The target was a reverse transcriptase zinc-binding domain-containing protein from Mucor plumbeus, possibly a single domain of it.

Target sequence: MSTKYFKALPSSSPPSPPHSTLSSSKWKSFWKLQIPLNARNTWYRILHKKITTKKKLHLYIPSDYSDKCSLCPTHHQIENTEHFLFSCPLKYLVWTTALSLYIDPTLISCTYSQYLEFVYMTSSNTRTSSSPYPNLSVSQVFACIQQAIWNSHYRSVFDLIPFAPSHVLSSIQLTLFTLHSQENIHSII

Starting minibinder, 87 residues: MKILTKEEAEEIAEKMKNGFYALGLIELIDKYPEYLEDEEIKEVFYRKLEKMLKLYRNGEDTVESQKKVLLELVDEVEEVVEKQAKQ

Here is the predicted structure of the unmutated complex.
Amino acid sequence: MSTKYFKALPSSSPPSPPHSTLSSSKWKSFWKLQIPLNARNTWYRILHKKITTKKKLHLYIPSDYSDKCSLCPTHHQIENTEHFLFSCPLKYLVWTTALSLYIDPTLISCTYSQYLEFVYMTSSNTRTSSSPYPNLSVSQVFACIQQAIWNSHYRSVFDLIPFAPSHVLSSIQLTLFTLHSQENIHSII
Amino acid sequence: MKILTKEEAEEIAEKMKNGFYALGLIELIDKYPEYLEDEEIKEVFYRKLEKMLKLYRNGEDTVESQKKVLLELVDEVEEVVEKQAKQ
């Protein structure tokens, strides 16, 4: 399995589906979010579909690249966009656990459609009142979870550090704690 | 498929720290990720995960309560594996 990625996604792609771009007001909200720079950069890449999956690599050079996810234990599942972002069993465990802990317990059964609602800022989910770090918005929590999963994926590709759900969840907790502390300092000053 | 033993579950429970980061069941997947690829075992795992997360949210995630859930997981996975072996 090659860990090498092709060049960035083509700069000219077919017109996006209507829901693939944010409205002007949502773009304003997106840029105002107090989230780490790398979390914003990752989310921006996802919104513009700048994702190189193994399915795409296999399509471009089938002799050099498998289309199978390297994180899945059996390596039998195709890494398409949904699998890359959400449905990989190891990633899904992190998504559902973190969303259940930090947003709403019912998200233990989160679907890809619900994940996309978070991505495009159309989710009606609110954070339950007992959720930790209560000064953070749904979008701030979401962005930190997504970045942690994205980062751990590429650490496995480039640094050969296995994707370990418990470690990803620990990094999410630390990131949310840090962001929560910064929001408290900002509101006092 | 490698199966978690009761001895391993007790060792995990004894090393767990209440409420710091990932729950003890999540650490199990670091070692046995194949549990997530068998649909029957995965269903058992997610039932136990949901139970563990409820303990955590209620502030009831002690060494003893987490150990109980881990031992339930061992028993129920063994039942699934035994059932599958009879197929």

The target's site was largely helical, taking in P89, L90, Y92, L93, T96, T97, S100, L101, P105 and I108, along with P165, S166, L169 and S170. A loop contributed C72, P73, T74 and Q77. The binder faced it with helices 2, 3 and 4.

All structures and binding outcomes here were computed, and none was measured. Each round edited the best design so far, called the template.

## Round 1: E37V

Binder E37, in helix 3, lay against target P73 and T74 and hydrogen-bonded to T74, backbone included. According to the prediction, E37V bound about as well as the template, which stayed in place. Valine gave up the hydrogen bonds but still touched both residues, suggesting that those bonds added little.

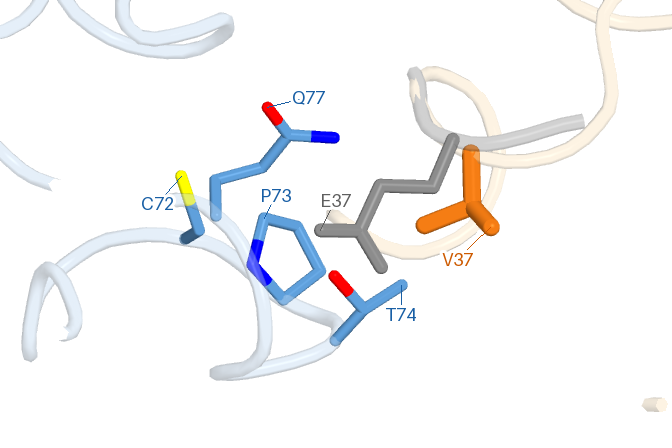
E37V beside target P73 and T74, with the old side chain gray, the new one orange and target residues blue. Here and below, any dashes link polar atoms that lie close in one sampled model; only those that persist from model to model count as bonds in the text.

## Round 2: L49Q

Binder L49, in helix 4, rested against target I108. The predicted effect of L49Q on affinity was detrimental, and it was dropped. Glutamine left I108 and hydrogen-bonded to target T97, probably a poor trade for a hydrophobic contact.

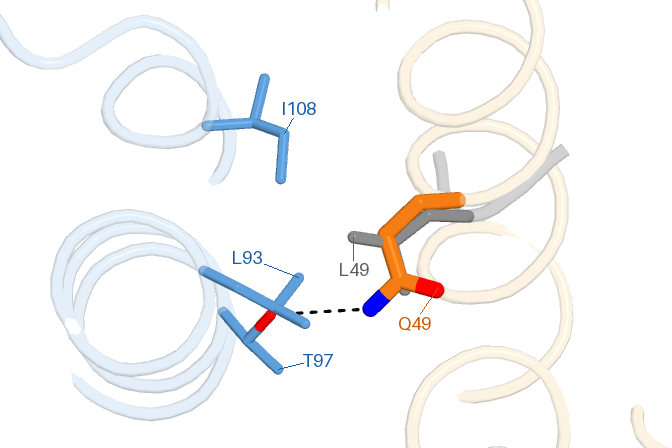
L49Q with target L93, T97 and I108.

## Round 3: Y46L

Binder Y46, in helix 4, touched target Y92 and L93. Y46L was expected to weaken binding greatly and was not kept. Leucine reached only Y92, so the smaller side chain apparently could not cover the same patch.

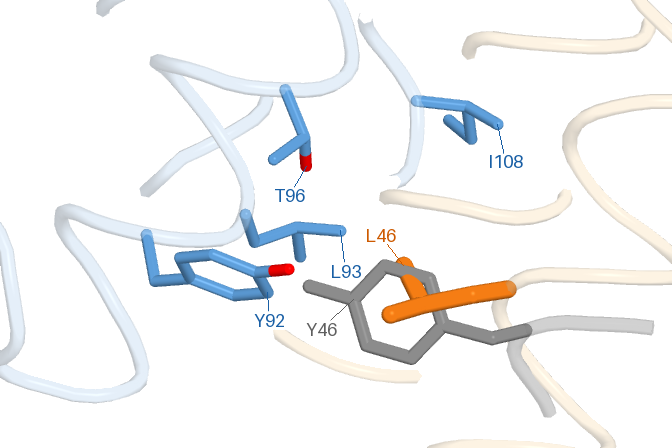
Y46L with target Y92, L93, T96 and I108.

## Round 4: D30E

Binder D30, in helix 2, touched target A164 and hydrogen-bonded to S166. The D30E variant seemed, in the model, to bind more strongly, and it became the template. Glutamate kept those interactions, added contact with P165 and S166, and bonded to the S166 backbone. With the charge unchanged, the extra reach was the likely benefit, although binder L36 lost touch with target L90 and L93.

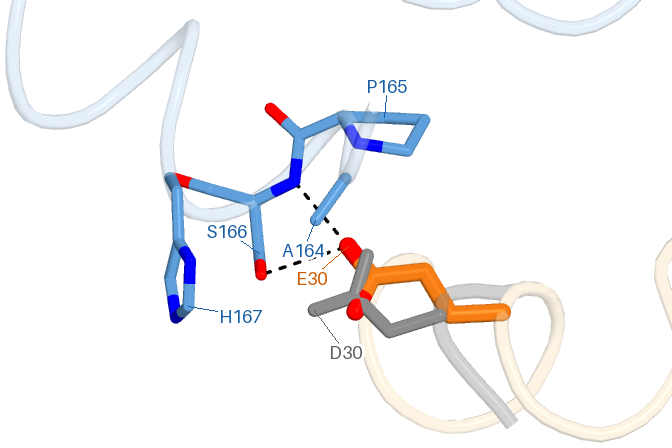
D30E with target A164, P165 and S166.

## Round 5: K54E

Binder K54, in helix 4, had no lasting contact with the target. K54E produced equivalent predicted binding and was not adopted. Glutamate also stayed clear of the target, which probably explained why reversing the charge mattered so little.

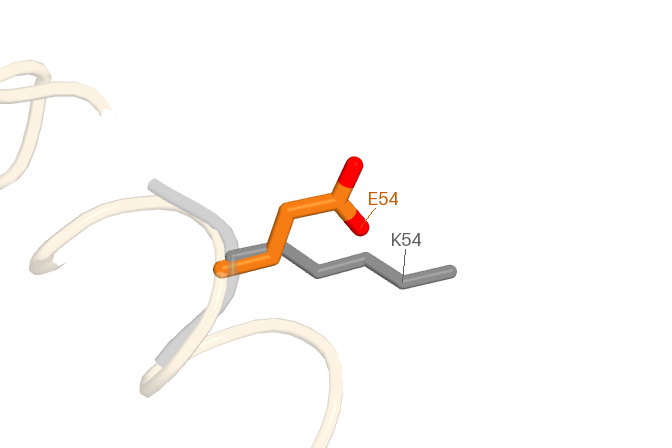
K54E, with no target residue near enough to draw.

## Round 6: R57F

Binder R57, in helix 4, hydrogen-bonded to target S100 and leaned on P105. The binder bearing R57F was predicted to hold the target less well, so arginine stayed. Phenylalanine touched L101 and P105 but could not bond to S100, and binder Y46 lost a hydrogen bond to the target's L93 backbone. The added hydrophobic contact apparently did not repay these losses.

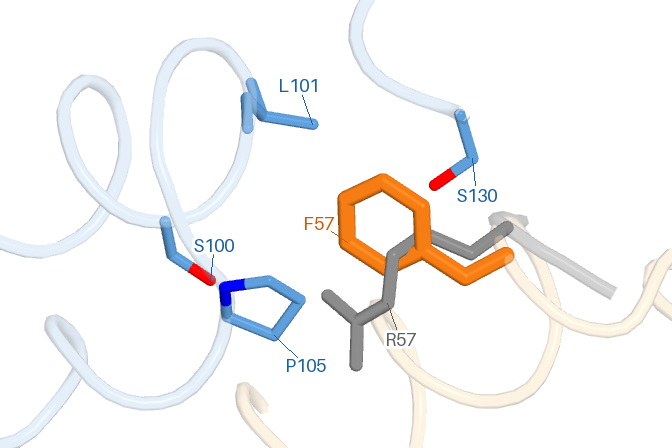
R57F with target S100, L101 and P105.

## Round 7: F45K

Binder F45, in helix 4, sat against target L93. According to the prediction, F45K bound far worse, and it was discarded. The variant could not be placed reliably, leaving its contacts unknown. A charged lysine was plausibly a poor partner for leucine, and losing the ring may also have unsettled the binder's own packing.

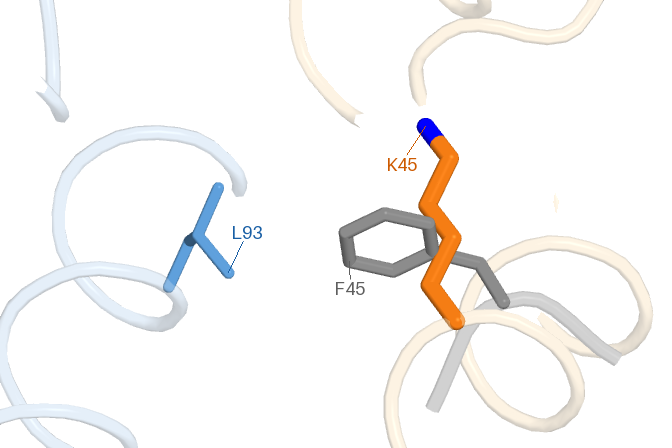
F45K overlaid on the template's pose, beside target L93.

## Round 8: F20N

Binder F20, in a loop, made no consistent target contact in this template. No real effect on affinity was expected from F20N, and the template stood. Asparagine made no consistent contact either, so the ring seemed to contribute little.

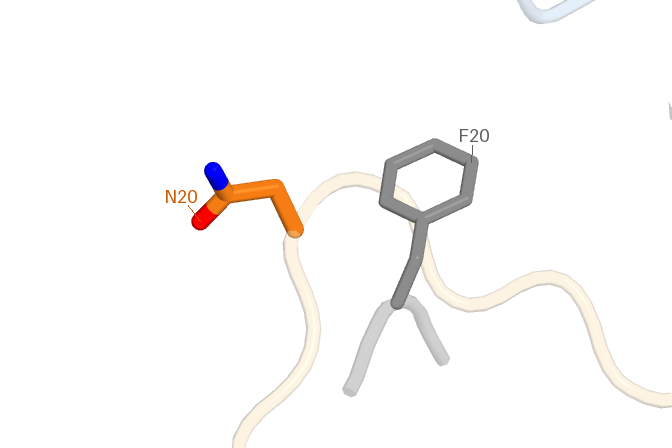
F20N, with the old binder overlaid on the new pose and no target residue near enough to draw.

## Round 9: E30Y

Binder E30 touched target A164, P165 and S166, with hydrogen bonds to S166 and its backbone. E30Y was computed to weaken binding and was set aside. Tyrosine still met A164 and bonded to S166, but lost P165 and the backbone bond. Its rigid ring may have followed this surface less easily than a flexible chain.

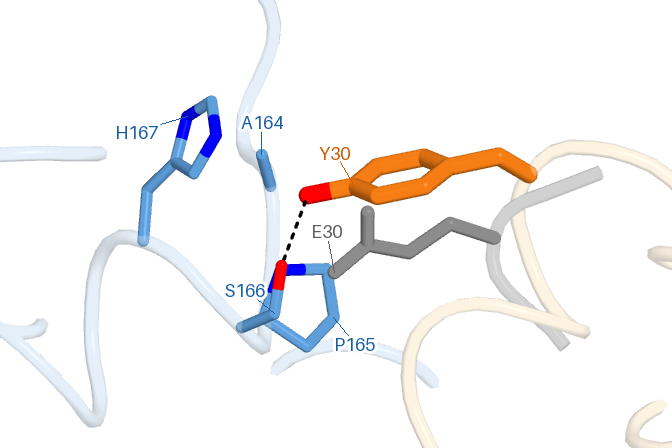
E30Y with target A164, P165 and S166.

## Round 10: E30M

The same glutamate, lying along target A164 to S166 and bonded to S166, was changed to methionine. The E30M variant appeared to bind more strongly in the prediction and became the template. Methionine formed no hydrogen bonds and settled against target L90 and P165. Of the residues tried here, the two favored ones were both long and flexible, and both reached P165. That fit, helped now by hydrophobic contact with L90, probably mattered more than bonding to S166.

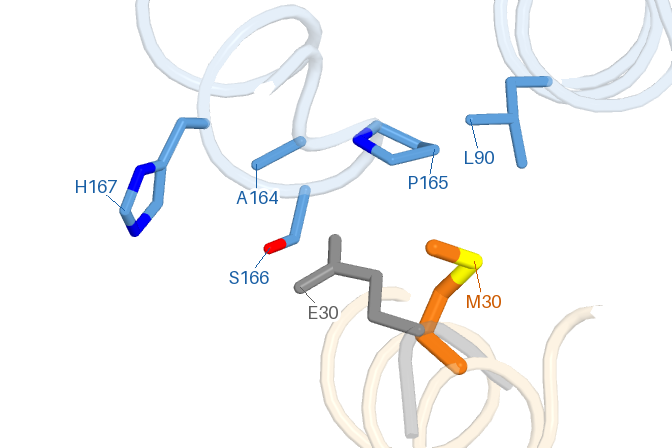
E30M with target L90, A164, P165 and S166.

## Round 11: E34D

Binder E34, in helix 3, only grazed target P73 and T74. E34D produced much looser predicted binding and was dropped. The shorter aspartate made no lasting contact. Binder M30 also lost target L90 and P165, and E37 lost its bond to the T74 backbone, while I26 gained contacts. Aspartate favors helices less than glutamate and may have shifted this region, since the faint lost contact alone hardly explained the drop.

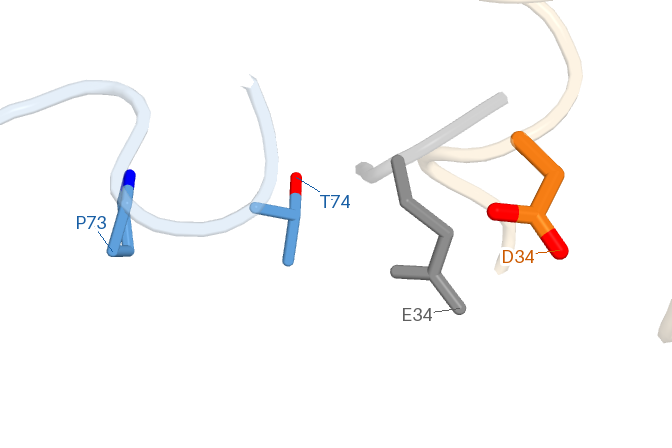
E34D with target P73 and T74.

## Round 12: Y46W

In this template, binder Y46 touched target Y92, L93 and I108 and hydrogen-bonded to the L93 backbone. The binder bearing Y46W was predicted to hold the target far less well and was not kept. No dependable binding arrangement emerged. With leucine also disfavored, the position seemed to need tyrosine's particular size and perhaps its hydroxyl, which both replacements lacked.

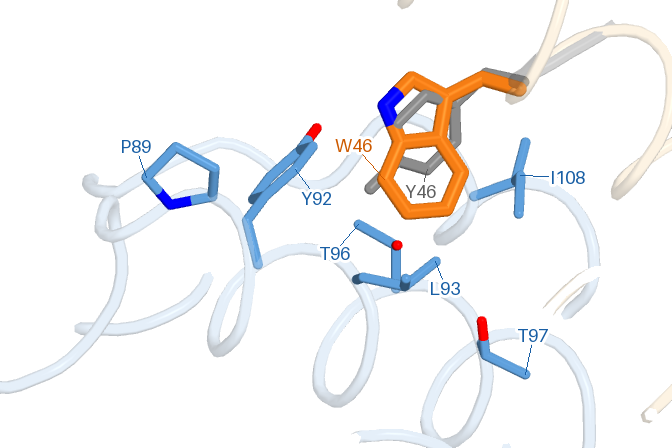
Y46W overlaid on the template's pose, with target Y92, L93 and I108.

## Round 13: I3K

Binder I3, in a loop near the N-terminus, had no persistent target contact. According to the prediction, I3K bound worse, so isoleucine remained. Lysine made no such contact either, and binder E37 gained a hydrogen bond to target Q77. The contacts did not explain the decline.

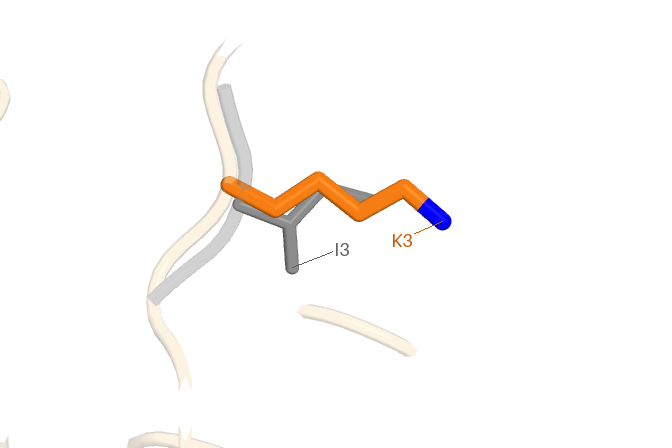
I3K, with no target residue near enough to draw.

## Round 14: E37K

Binder E37 still lay against target P73 and T74, hydrogen-bonded to T74. The predicted effect of E37K on affinity was strongly detrimental, and the template was retained. The model could not settle where the variant sat. Because valine had been tolerated on the starting design, lysine's positive charge or length was a likelier cause than the loss of glutamate's bonds.

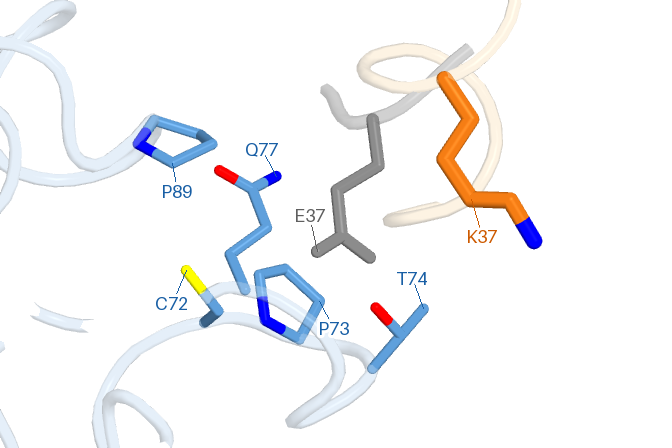
E37K with target P73, T74 and Q77.

## Round 15: E50D

Binder E50, in helix 4, touched target I108. E50D was expected to leave binding essentially unchanged and was not carried forward. Aspartate kept the contact, so either acid's length seemed adequate.

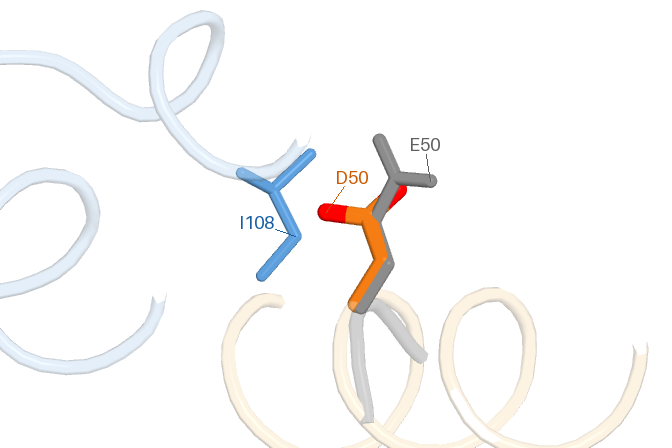
E50D with target I108.

## Round 16: L53Y

Binder L53, in helix 4, lightly brushed target S100 and I108. In the model, L53Y seemed to bind much less strongly, and it was discarded. Tyrosine met target L101 and P105, and binder Y21 and Y46 gained contacts. However, binder R57 lost P105, and L23 lost target S166 and L169. The bulky ring probably displaced its neighbor and shifted the binder across the site.

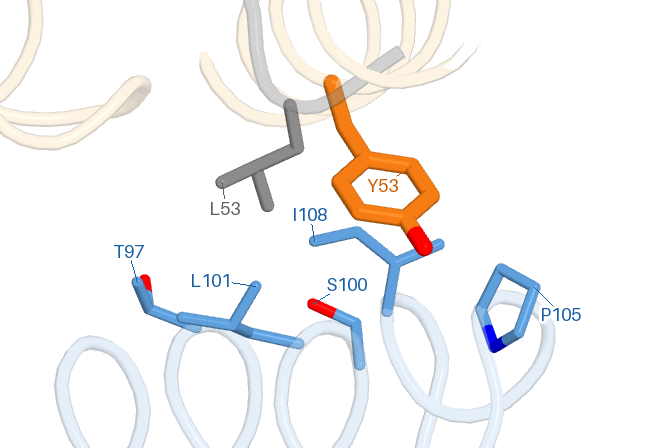
L53Y with target S100, L101, P105 and I108.

## The final design

The best design was the round 10 template: MKILTKEEAEEIAEKMKNGFYALGLIELIMKYPEYLEDEEIKEVFYRKLEKMLKLYRNGEDTVESQKKVLLELVDEVEEVVEKQAKQ

It differed from the start only by D30M, reached through D30E and then E30M. It was predicted to bind far better than the starting design, with a confidently modelled interface.

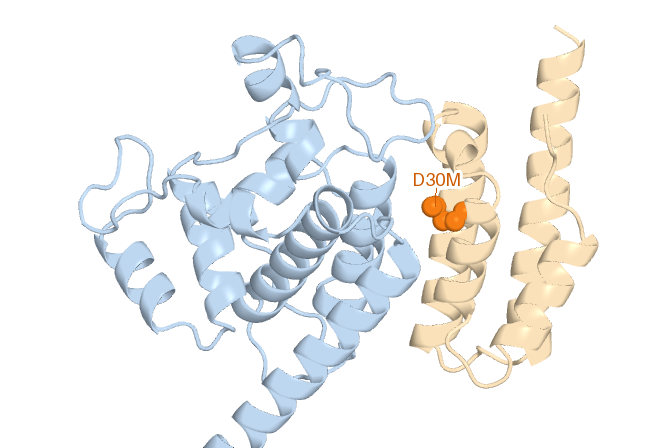
The final complex, with the target pale blue, the binder pale orange and the changed side chain as orange spheres.

## What this target wants

The predictions favored hydrophobic cover of the target's helical face around Y92, L93 and I108. Binder helix 4 supplied it with phenylalanine at 45, tyrosine at 46 and leucine at 49. Lysine at 45, glutamine at 49, and leucine or tryptophan at 46 were all disfavored. Further along, leucine at 53 and arginine at 57 were preferred to aromatic rings, even though the rings made new contacts.

At binder position 30, the predictions favored a long, flexible side chain reaching target P165, ideally methionine, which also met L90. Binder L23 and I26 extended that contact over target L93, S166 and L169, but were never varied.

Facing the target's P73 and T74 loop, the predictions favored glutamate over aspartate at binder position 34, and glutamate or valine at 37, where lysine should be avoided. Binder positions 20, 50 and 54 each tolerated the edit tried there. Position 3 was better left as isoleucine despite making no steady contact with the target.